Side-chain preferences of a minibinder against a Roseburia PadR domain

A lysine near the start of the target's chain offered a binder two kinds of surface at once: a hydrocarbon stem to lie against and a charged tip to pair with. It belonged to the PadR N-terminal domain-containing transcription regulator of an unclassified Roseburia, against which a 69-residue minibinder was edited. All structures and binding effects described here were computed predictions, not measurements.

Target sequence: MSNQDTFKKGSVELLVLALLQESNLYGYQISQLVKERSGNILTIPEGSMYPTLYRLEDKGYISGEKRKIGKRLTRVYYHLEPAGKDYLKELLDSFYTVNKAIERVLNYDAAEQCKNAEGDSNE

Starting binder: GPEELTEEELEELAKRYRERARAYMKAYKELAENGGGSDEEREDLEDFAFFFAAVAIYLYVELKKKLKS

A model of the two together, with the target as the first chain:
């Protein structure tokens, strides 16, 4: 049974879509940029990246385009589709909600002091 | 949203989230190596590490867009 974490899956999708906003990229480039831009925190090998790329392509969020590189090499460059831009916004809305909840946990002290107030709750 | 932040605010937030991701990944690796914590606790640490790293990368992309405009 696949036990792929939906939360981690969405994070990897966000990574891919965000990077493709900058330029068209092939799989190895995406893997390298994830490592570089995360400050070496994340290492997602190229092979592990392809299930996400294929899923996003199957849904129409990105498209692959074959390009010749020299005489014998062909690479698939991915680009972001309009539907993928909309999906990225959806992921970002989810990210904002999660981040806001996390920030509350990390900054709880102020909310604790306000708990004794009556009748002045506007939230 | 992040498009409302200044270049300085975006950079600081991206740096903060990358550091947060590093802390979660370190904790994840320590538990994974030592066999500590429940499966759920280890998965949560890895999930948060991926989440905050993804957020940091997105914010750097947004910063780059502002610097180009």

The binder met the target through two helices. Each trial edited the best design so far, the incumbent, and was compared with it. Edited residues are always the binder's, and the partners they touched are the target's.

Trial 1 combined p.Arg22Tyr, p.Glu46Asp, p.Phe50Val and p.Tyr58Val. On the first helix, Arg22 had rested on Ile41. On the second, Glu46 had formed a salt bridge with Lys8, Phe50 had covered Lys8, Val12, Leu42 and Ile44, and Tyr58 had lain against Ala18 and Leu92. The set was predicted to destabilize the complex greatly, leaving no reliable binding geometry. Shrinking both aromatic residues to valine may have left hydrophobic surface uncovered.

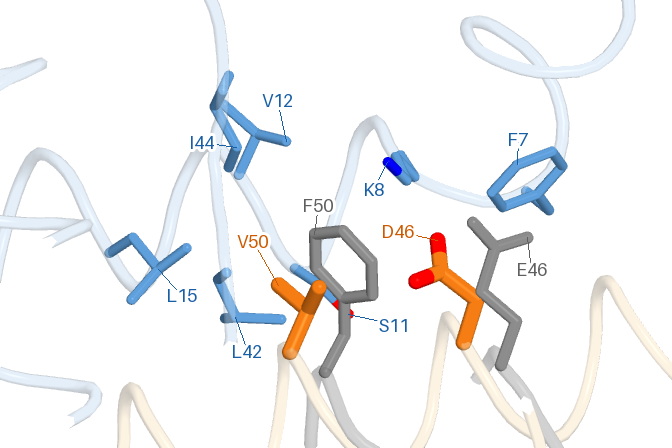
Edits p.Phe50Val and p.Glu46Asp near target Lys8, Val12, Leu42 and Ile44, with old side chains gray, new ones orange and target residues blue. Each close-up shows one of several predicted models, with close polar atoms joined by dashes; the text follows the consensus of the predictions, so the two can differ.

In trial 2, p.Ile57Asp accompanied p.Tyr58Phe, which removed the hydroxyl from the ring beside Ala18 and Leu92. Ile57 had nestled among Leu15, Leu19, Arg37 and Ser38. Severe destabilization was predicted, and the binder could not be placed with confidence. Burying a carboxylate against leucines was a plausible cost, even with Arg37 nearby.

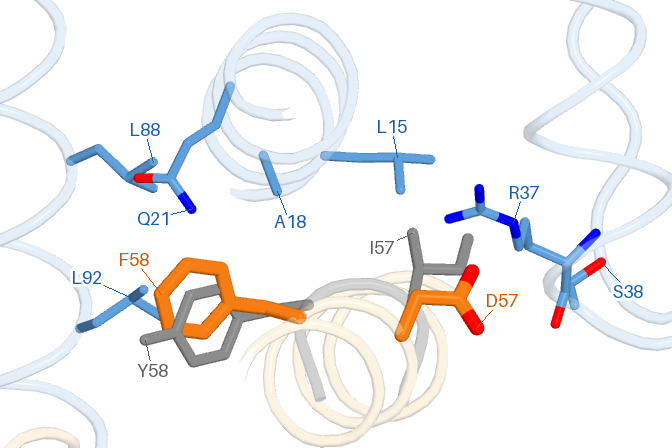
Edits p.Ile57Asp and p.Tyr58Phe near target Leu15, Ala18, Arg37 and Leu92.

Trial 3 paired p.Tyr58Phe with p.Tyr17Asp, on the first helix, where the tyrosine had touched Asn99 and hydrogen-bonded to Glu103. The pair was predicted to destabilize the complex heavily, with no dependable arrangement. Aspartate might have been repelled by Glu103, although the hydroxyl lost from binder position 58 could also have mattered.

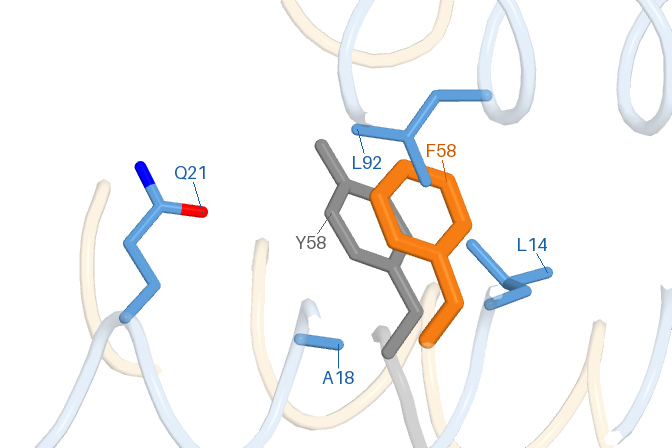
Edit p.Tyr58Phe near target Leu14, Ala18, Gln21 and Leu92.

Trial 4 joined p.Tyr17Asp to p.Phe50Tyr, replacing the partner of Glu103 and adding a hydroxyl to the ring over Lys8 and Val12. The prediction was a large destabilization, and the docking was uncertain. Aspartate, the more drastic chemical change, was the likelier cause.

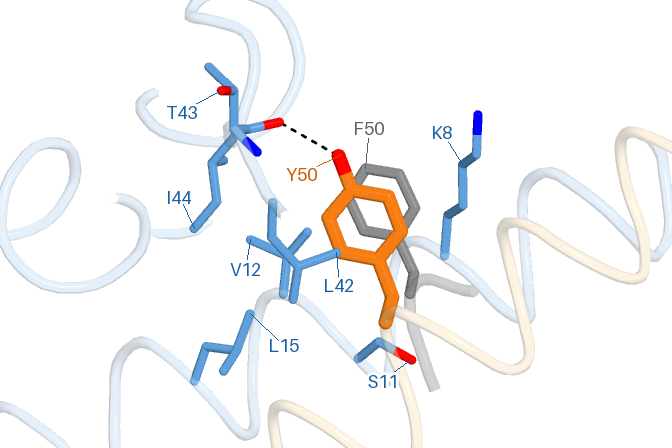
Edit p.Phe50Tyr near target Lys8, Val12, Leu42 and Ile44.

In trial 5, p.Phe50Tyr came with p.Ala54Leu. The alanine's methyl group had fitted against Ser11, Leu14 and Leu15. These edits were predicted to destabilize the complex sharply, and no credible placement emerged. Leucine may have been too bulky for so close an approach between helices.

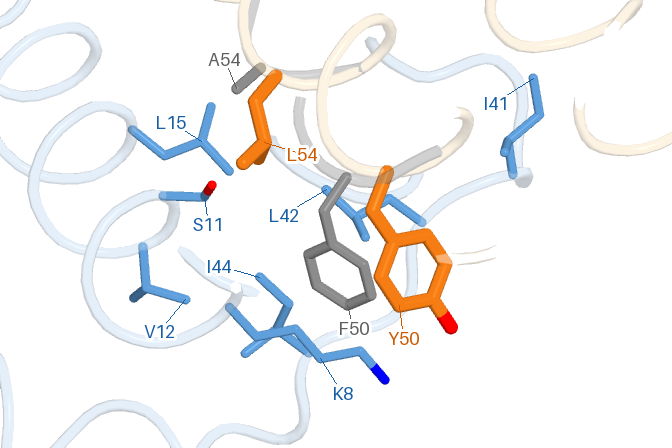
Edits p.Phe50Tyr and p.Ala54Leu near target Lys8, Ser11, Val12 and Leu15.

Trial 6 introduced p.Phe51Leu and p.Val61Pro into the second helix. Phe51 had spanned Phe7, Phe95, Val98 and Asn99, while Val61 had touched Glu22. The complex was predicted to be far less stable, and its geometry was unresolved. Leucine gave up an aromatic face and proline tends to break helices, so either could have been responsible.

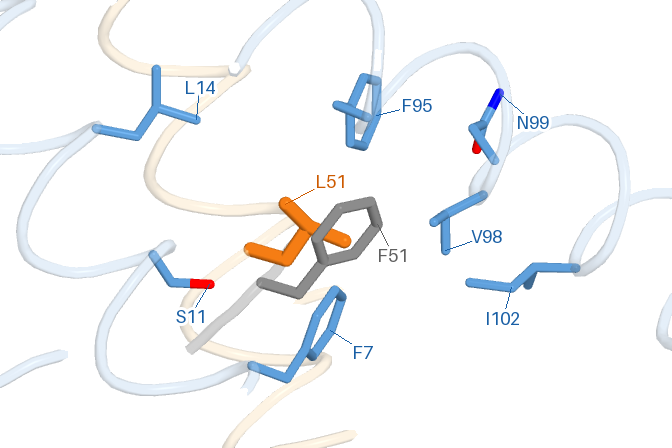
Edit p.Phe51Leu near target Phe7, Phe95, Val98 and Asn99.

Trial 7 tested p.Glu46Ser and p.Lys65Glu, at opposite ends of the second helix's contact face. Glu46 had paired with Lys8, and Lys65 had hydrogen-bonded to Gln21. Major destabilization was predicted, without a trustworthy bound structure. Serine could not supply a salt bridge, and the new glutamate may have been unwelcome near the target's Glu22.

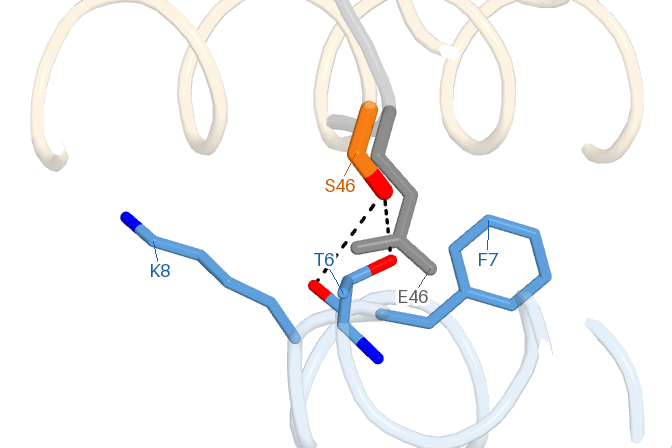
Edit p.Glu46Ser near target Thr6, Phe7 and Lys8.

Trial 8 combined p.Phe50Tyr, over the Lys8 and Val12 patch, with p.Lys64Arg, where lysine had formed a salt bridge with Glu22 close to the like charge of Arg37. The pair was predicted to stabilize the complex and entered the incumbent. Both new residues kept their predecessors' partners, while the binder's Tyr17 and Arg20 stopped packing against Asn99 and Leu106, respectively. The contacts did not explain the gain, but it suggested that the companion edits had been the trouble in trials 4 and 5.

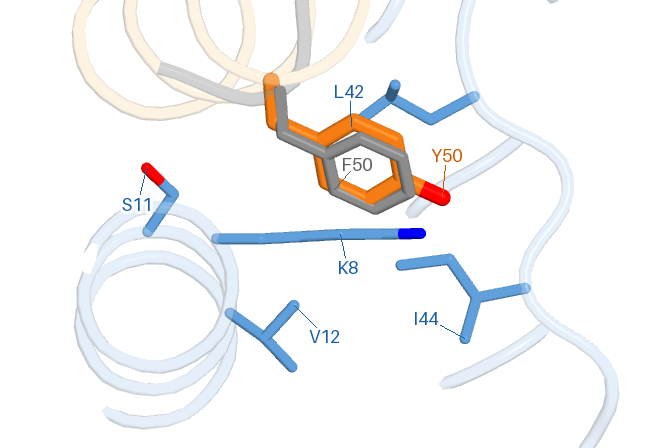
Edit p.Phe50Tyr near target Lys8, Ser11, Val12, Leu42 and Ile44.

Trial 9 made p.Phe48Tyr, p.Tyr50His, p.Phe52Tyr and p.Lys65Gln. Phe48 had grazed Phe7, and Phe52 had brushed Asn99 and Ile102; Tyr50 had covered its patch, and Lys65 had bonded to Gln21. Together they were predicted to destabilize the complex strongly. Tyr48 settled onto Phe7, and Tyr52 gained packing and a hydrogen bond to Asn99. However, His50 retained only Leu42, Gln65 scarcely reached Gln21, and the binder's Glu46 lost its salt bridge. The losses around Lys8 probably outweighed the gains.

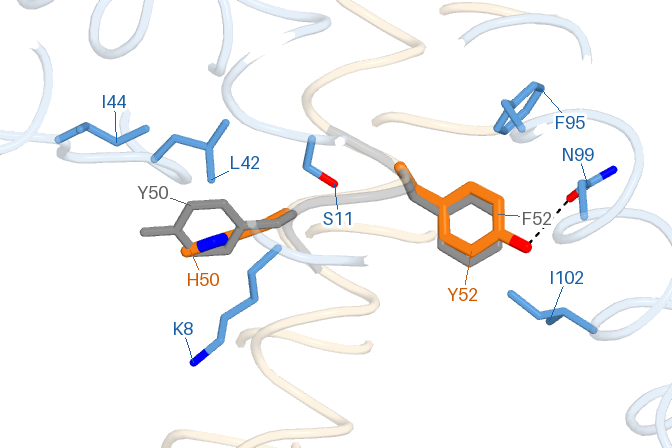
Edits p.Tyr50His and p.Phe52Tyr near target Lys8, Leu42, Phe95 and Asn99.

Trial 10 comprised p.Arg18Gln and p.Ile57Val. Arg18, on the first helix, had skimmed Arg37, Ser38, Gly39 and Ile41, and Ile57 had lain against Leu15, Arg37 and Ser38. Stabilization was predicted, and both edits were carried forward. The partners stayed the same. Glutamine may have eased repulsion from Arg37, or valine may have fitted more comfortably.

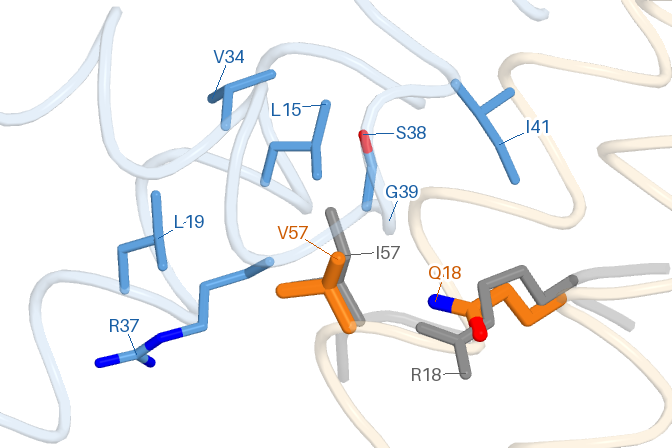
Edits p.Ile57Val and p.Arg18Gln near target Leu15, Arg37, Ser38 and Ile41.

Trial 11 brought together p.Ala53Gly, p.Tyr58Gln, p.Arg64Glu and p.Lys65Arg. Ala53 had touched Leu42; Tyr58, Ala18, Leu88 and Leu92; Arg64, Glu22 and Arg37; and Lys65, Gln21. The combination was predicted to destabilize the complex greatly. Arg65 kept the bond to Gln21 and Gln58 added one, but Gln58 packed only against Leu92, Gly53 hardly met Leu42, and Glu64 faced Glu22 with a like charge. Thinner packing and repulsion probably both contributed.

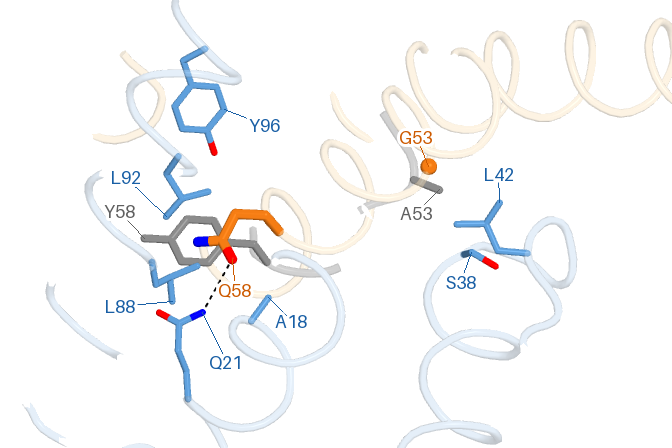
Edits p.Tyr58Gln and p.Ala53Gly near target Ala18, Gln21, Leu42 and Leu92.

In trial 12, p.Val57Asp replaced the residue against Leu15, Arg37 and Ser38, and p.Lys65Ala removed the partner of Gln21. A steep loss of stability was predicted, with no convincing bound arrangement. As in trial 2, a charge beside Leu15 was suspect, though it was not tested alone.

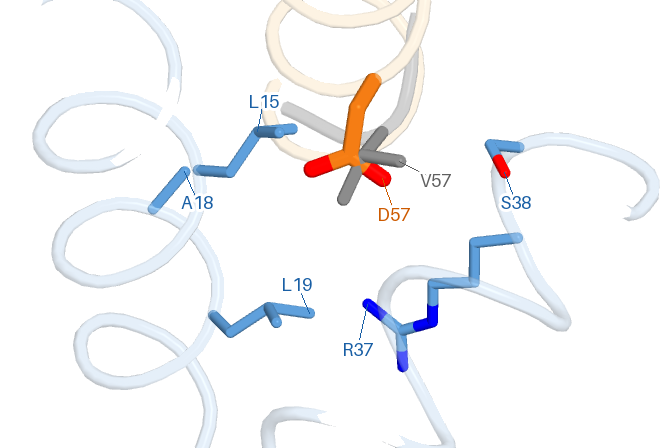
Edit p.Val57Asp near target Leu15, Leu19, Arg37 and Ser38.

Trial 13 tested p.Arg22Leu and p.Arg64Lys. In the incumbent, Arg22 had rested on Ile41 and hydrogen-bonded to the Gly39 backbone, while Arg64 had paired with Glu22 and leaned on Arg37. The edits were predicted to destabilize the complex. Leu22 kept only the Ile41 contact, and Lys64 only the charge interactions, suggesting that arginine's ability to pack and bond at once was useful.

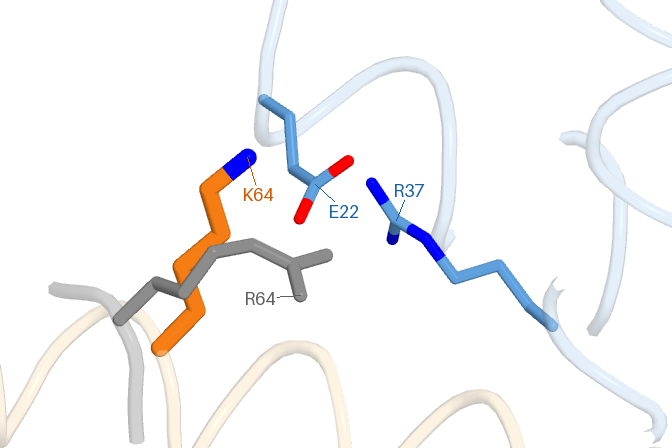
Edit p.Arg64Lys near target Glu22 and Arg37.

Trial 14 combined p.Tyr50Arg, at the Lys8 patch, with p.Phe52Tyr, whose ring had lain against Phe95. The predicted destabilization was large. Tyr52 kept Phe95 and bonded to Asn99, but Arg50 packed only against Ser11 and Leu42, and the binder's Glu46 and Arg22 lost their bonds to Lys8 and Gly39. Like histidine, arginine seemed a poor cover for this patch, and its charge may have repelled Lys8.

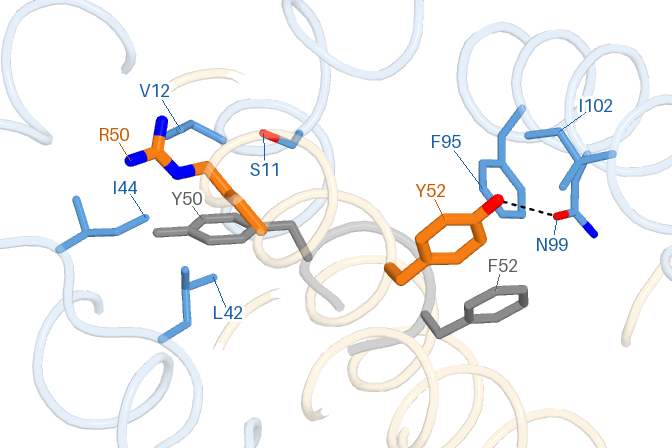
Edits p.Tyr50Arg and p.Phe52Tyr near target Ser11, Leu42, Phe95 and Asn99.

Trial 15 made p.Lys15Glu, p.Glu43Arg, p.Phe52Tyr and p.Val55Leu. The binder's Lys15 and Glu43 had lacked steady partners, whereas Phe52 and Val55 had both touched Phe95. The set was predicted to stabilize the complex and became part of the incumbent. Glu15 stayed clear of the target and Arg43 just reached Gln4. Tyr52 bonded to Asn99 and lay against Ile102, while Leu55 kept Phe95. The hydrogen bond and larger aliphatic side chain may have helped, but neither was isolated.

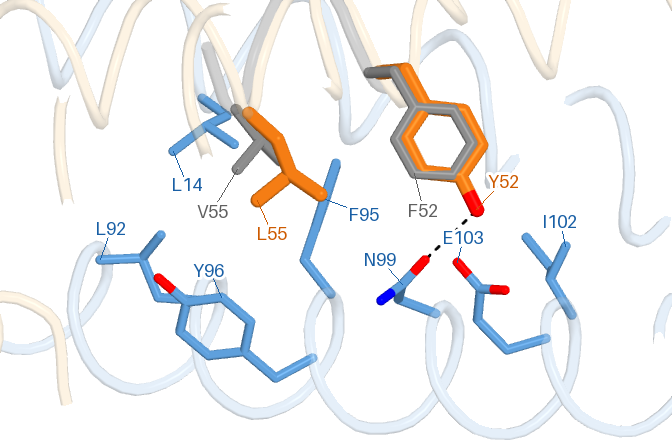
Edits p.Val55Leu and p.Phe52Tyr near target Phe95, Asn99 and Ile102.

Trial 16 paired p.Ala54Met with p.Tyr58Ser. Ala54 had sat against Ser11, Leu14 and Leu15, and Tyr58 against Leu14, Ala18 and Leu92. Strong destabilization was predicted. Met54 additionally reached Phe95 and Ser58 bonded to Tyr96, but the ring's packing vanished, as did the binder's Glu46 salt bridge and the contact between its Ala21 and target Ile41. Like leucine earlier, methionine may have crowded the helices, while serine left a gap.

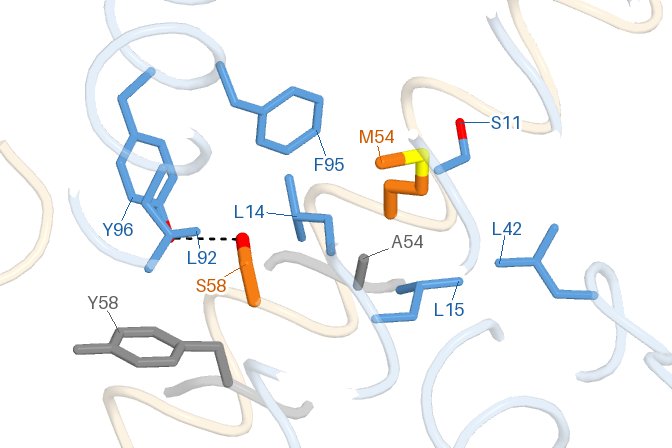
Edits p.Ala54Met and p.Tyr58Ser near target Ser11, Leu14, Leu92 and Tyr96.

The best design was that of trial 15, carrying p.Lys15Glu, p.Arg18Gln, p.Glu43Arg, p.Phe50Tyr, p.Phe52Tyr, p.Val55Leu, p.Ile57Val and p.Lys64Arg. Its interface was modelled with confidence, and its complex was predicted to be far more stable than the starting one.

Final binder: GPEELTEEELEELAERYQERARAYMKAYKELAENGGGSDEERRDLEDFAYFYAALAVYLYVELRKKLKS

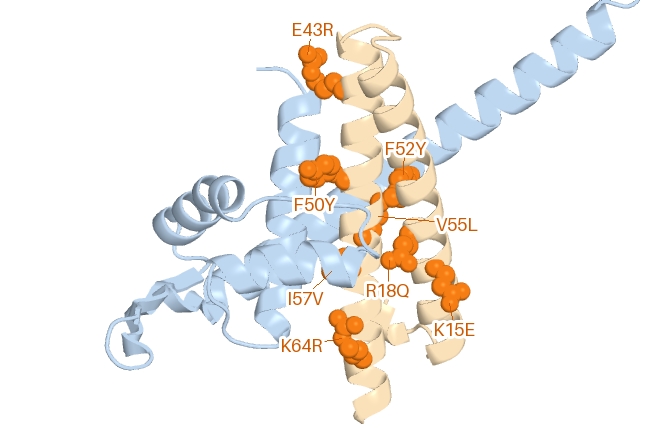
The whole final complex, with the target pale blue, the binder pale orange and side chains that differ from the start as orange spheres.

Because edits always came in groups, the preferences at single positions remained inferences. The predictions favored a hydrophobic face on the binder's second helix: Tyr50 over target Lys8, Val12, Leu42 and Ile44, Phe51 between Phe7 and Phe95, Leu55 on Phe95, and Tyr58 against Leu14, Ala18 and Leu92. Between these, they favored alanine at binder positions 53 and 54 and a compact nonpolar residue at 57. Around that core, they favored binder Glu46 for Lys8, Arg64 for Glu22, Lys65 for Gln21, Tyr17 and Tyr52 for Asn99, and Gln18 and Arg22 for the backbone of Ser38 and Gly39. They disfavored designs with acids at binder positions 17, 57, 64 or 65, bulk at 54, proline within the second helix, or loss of the six-membered rings at 50, 51 and 58.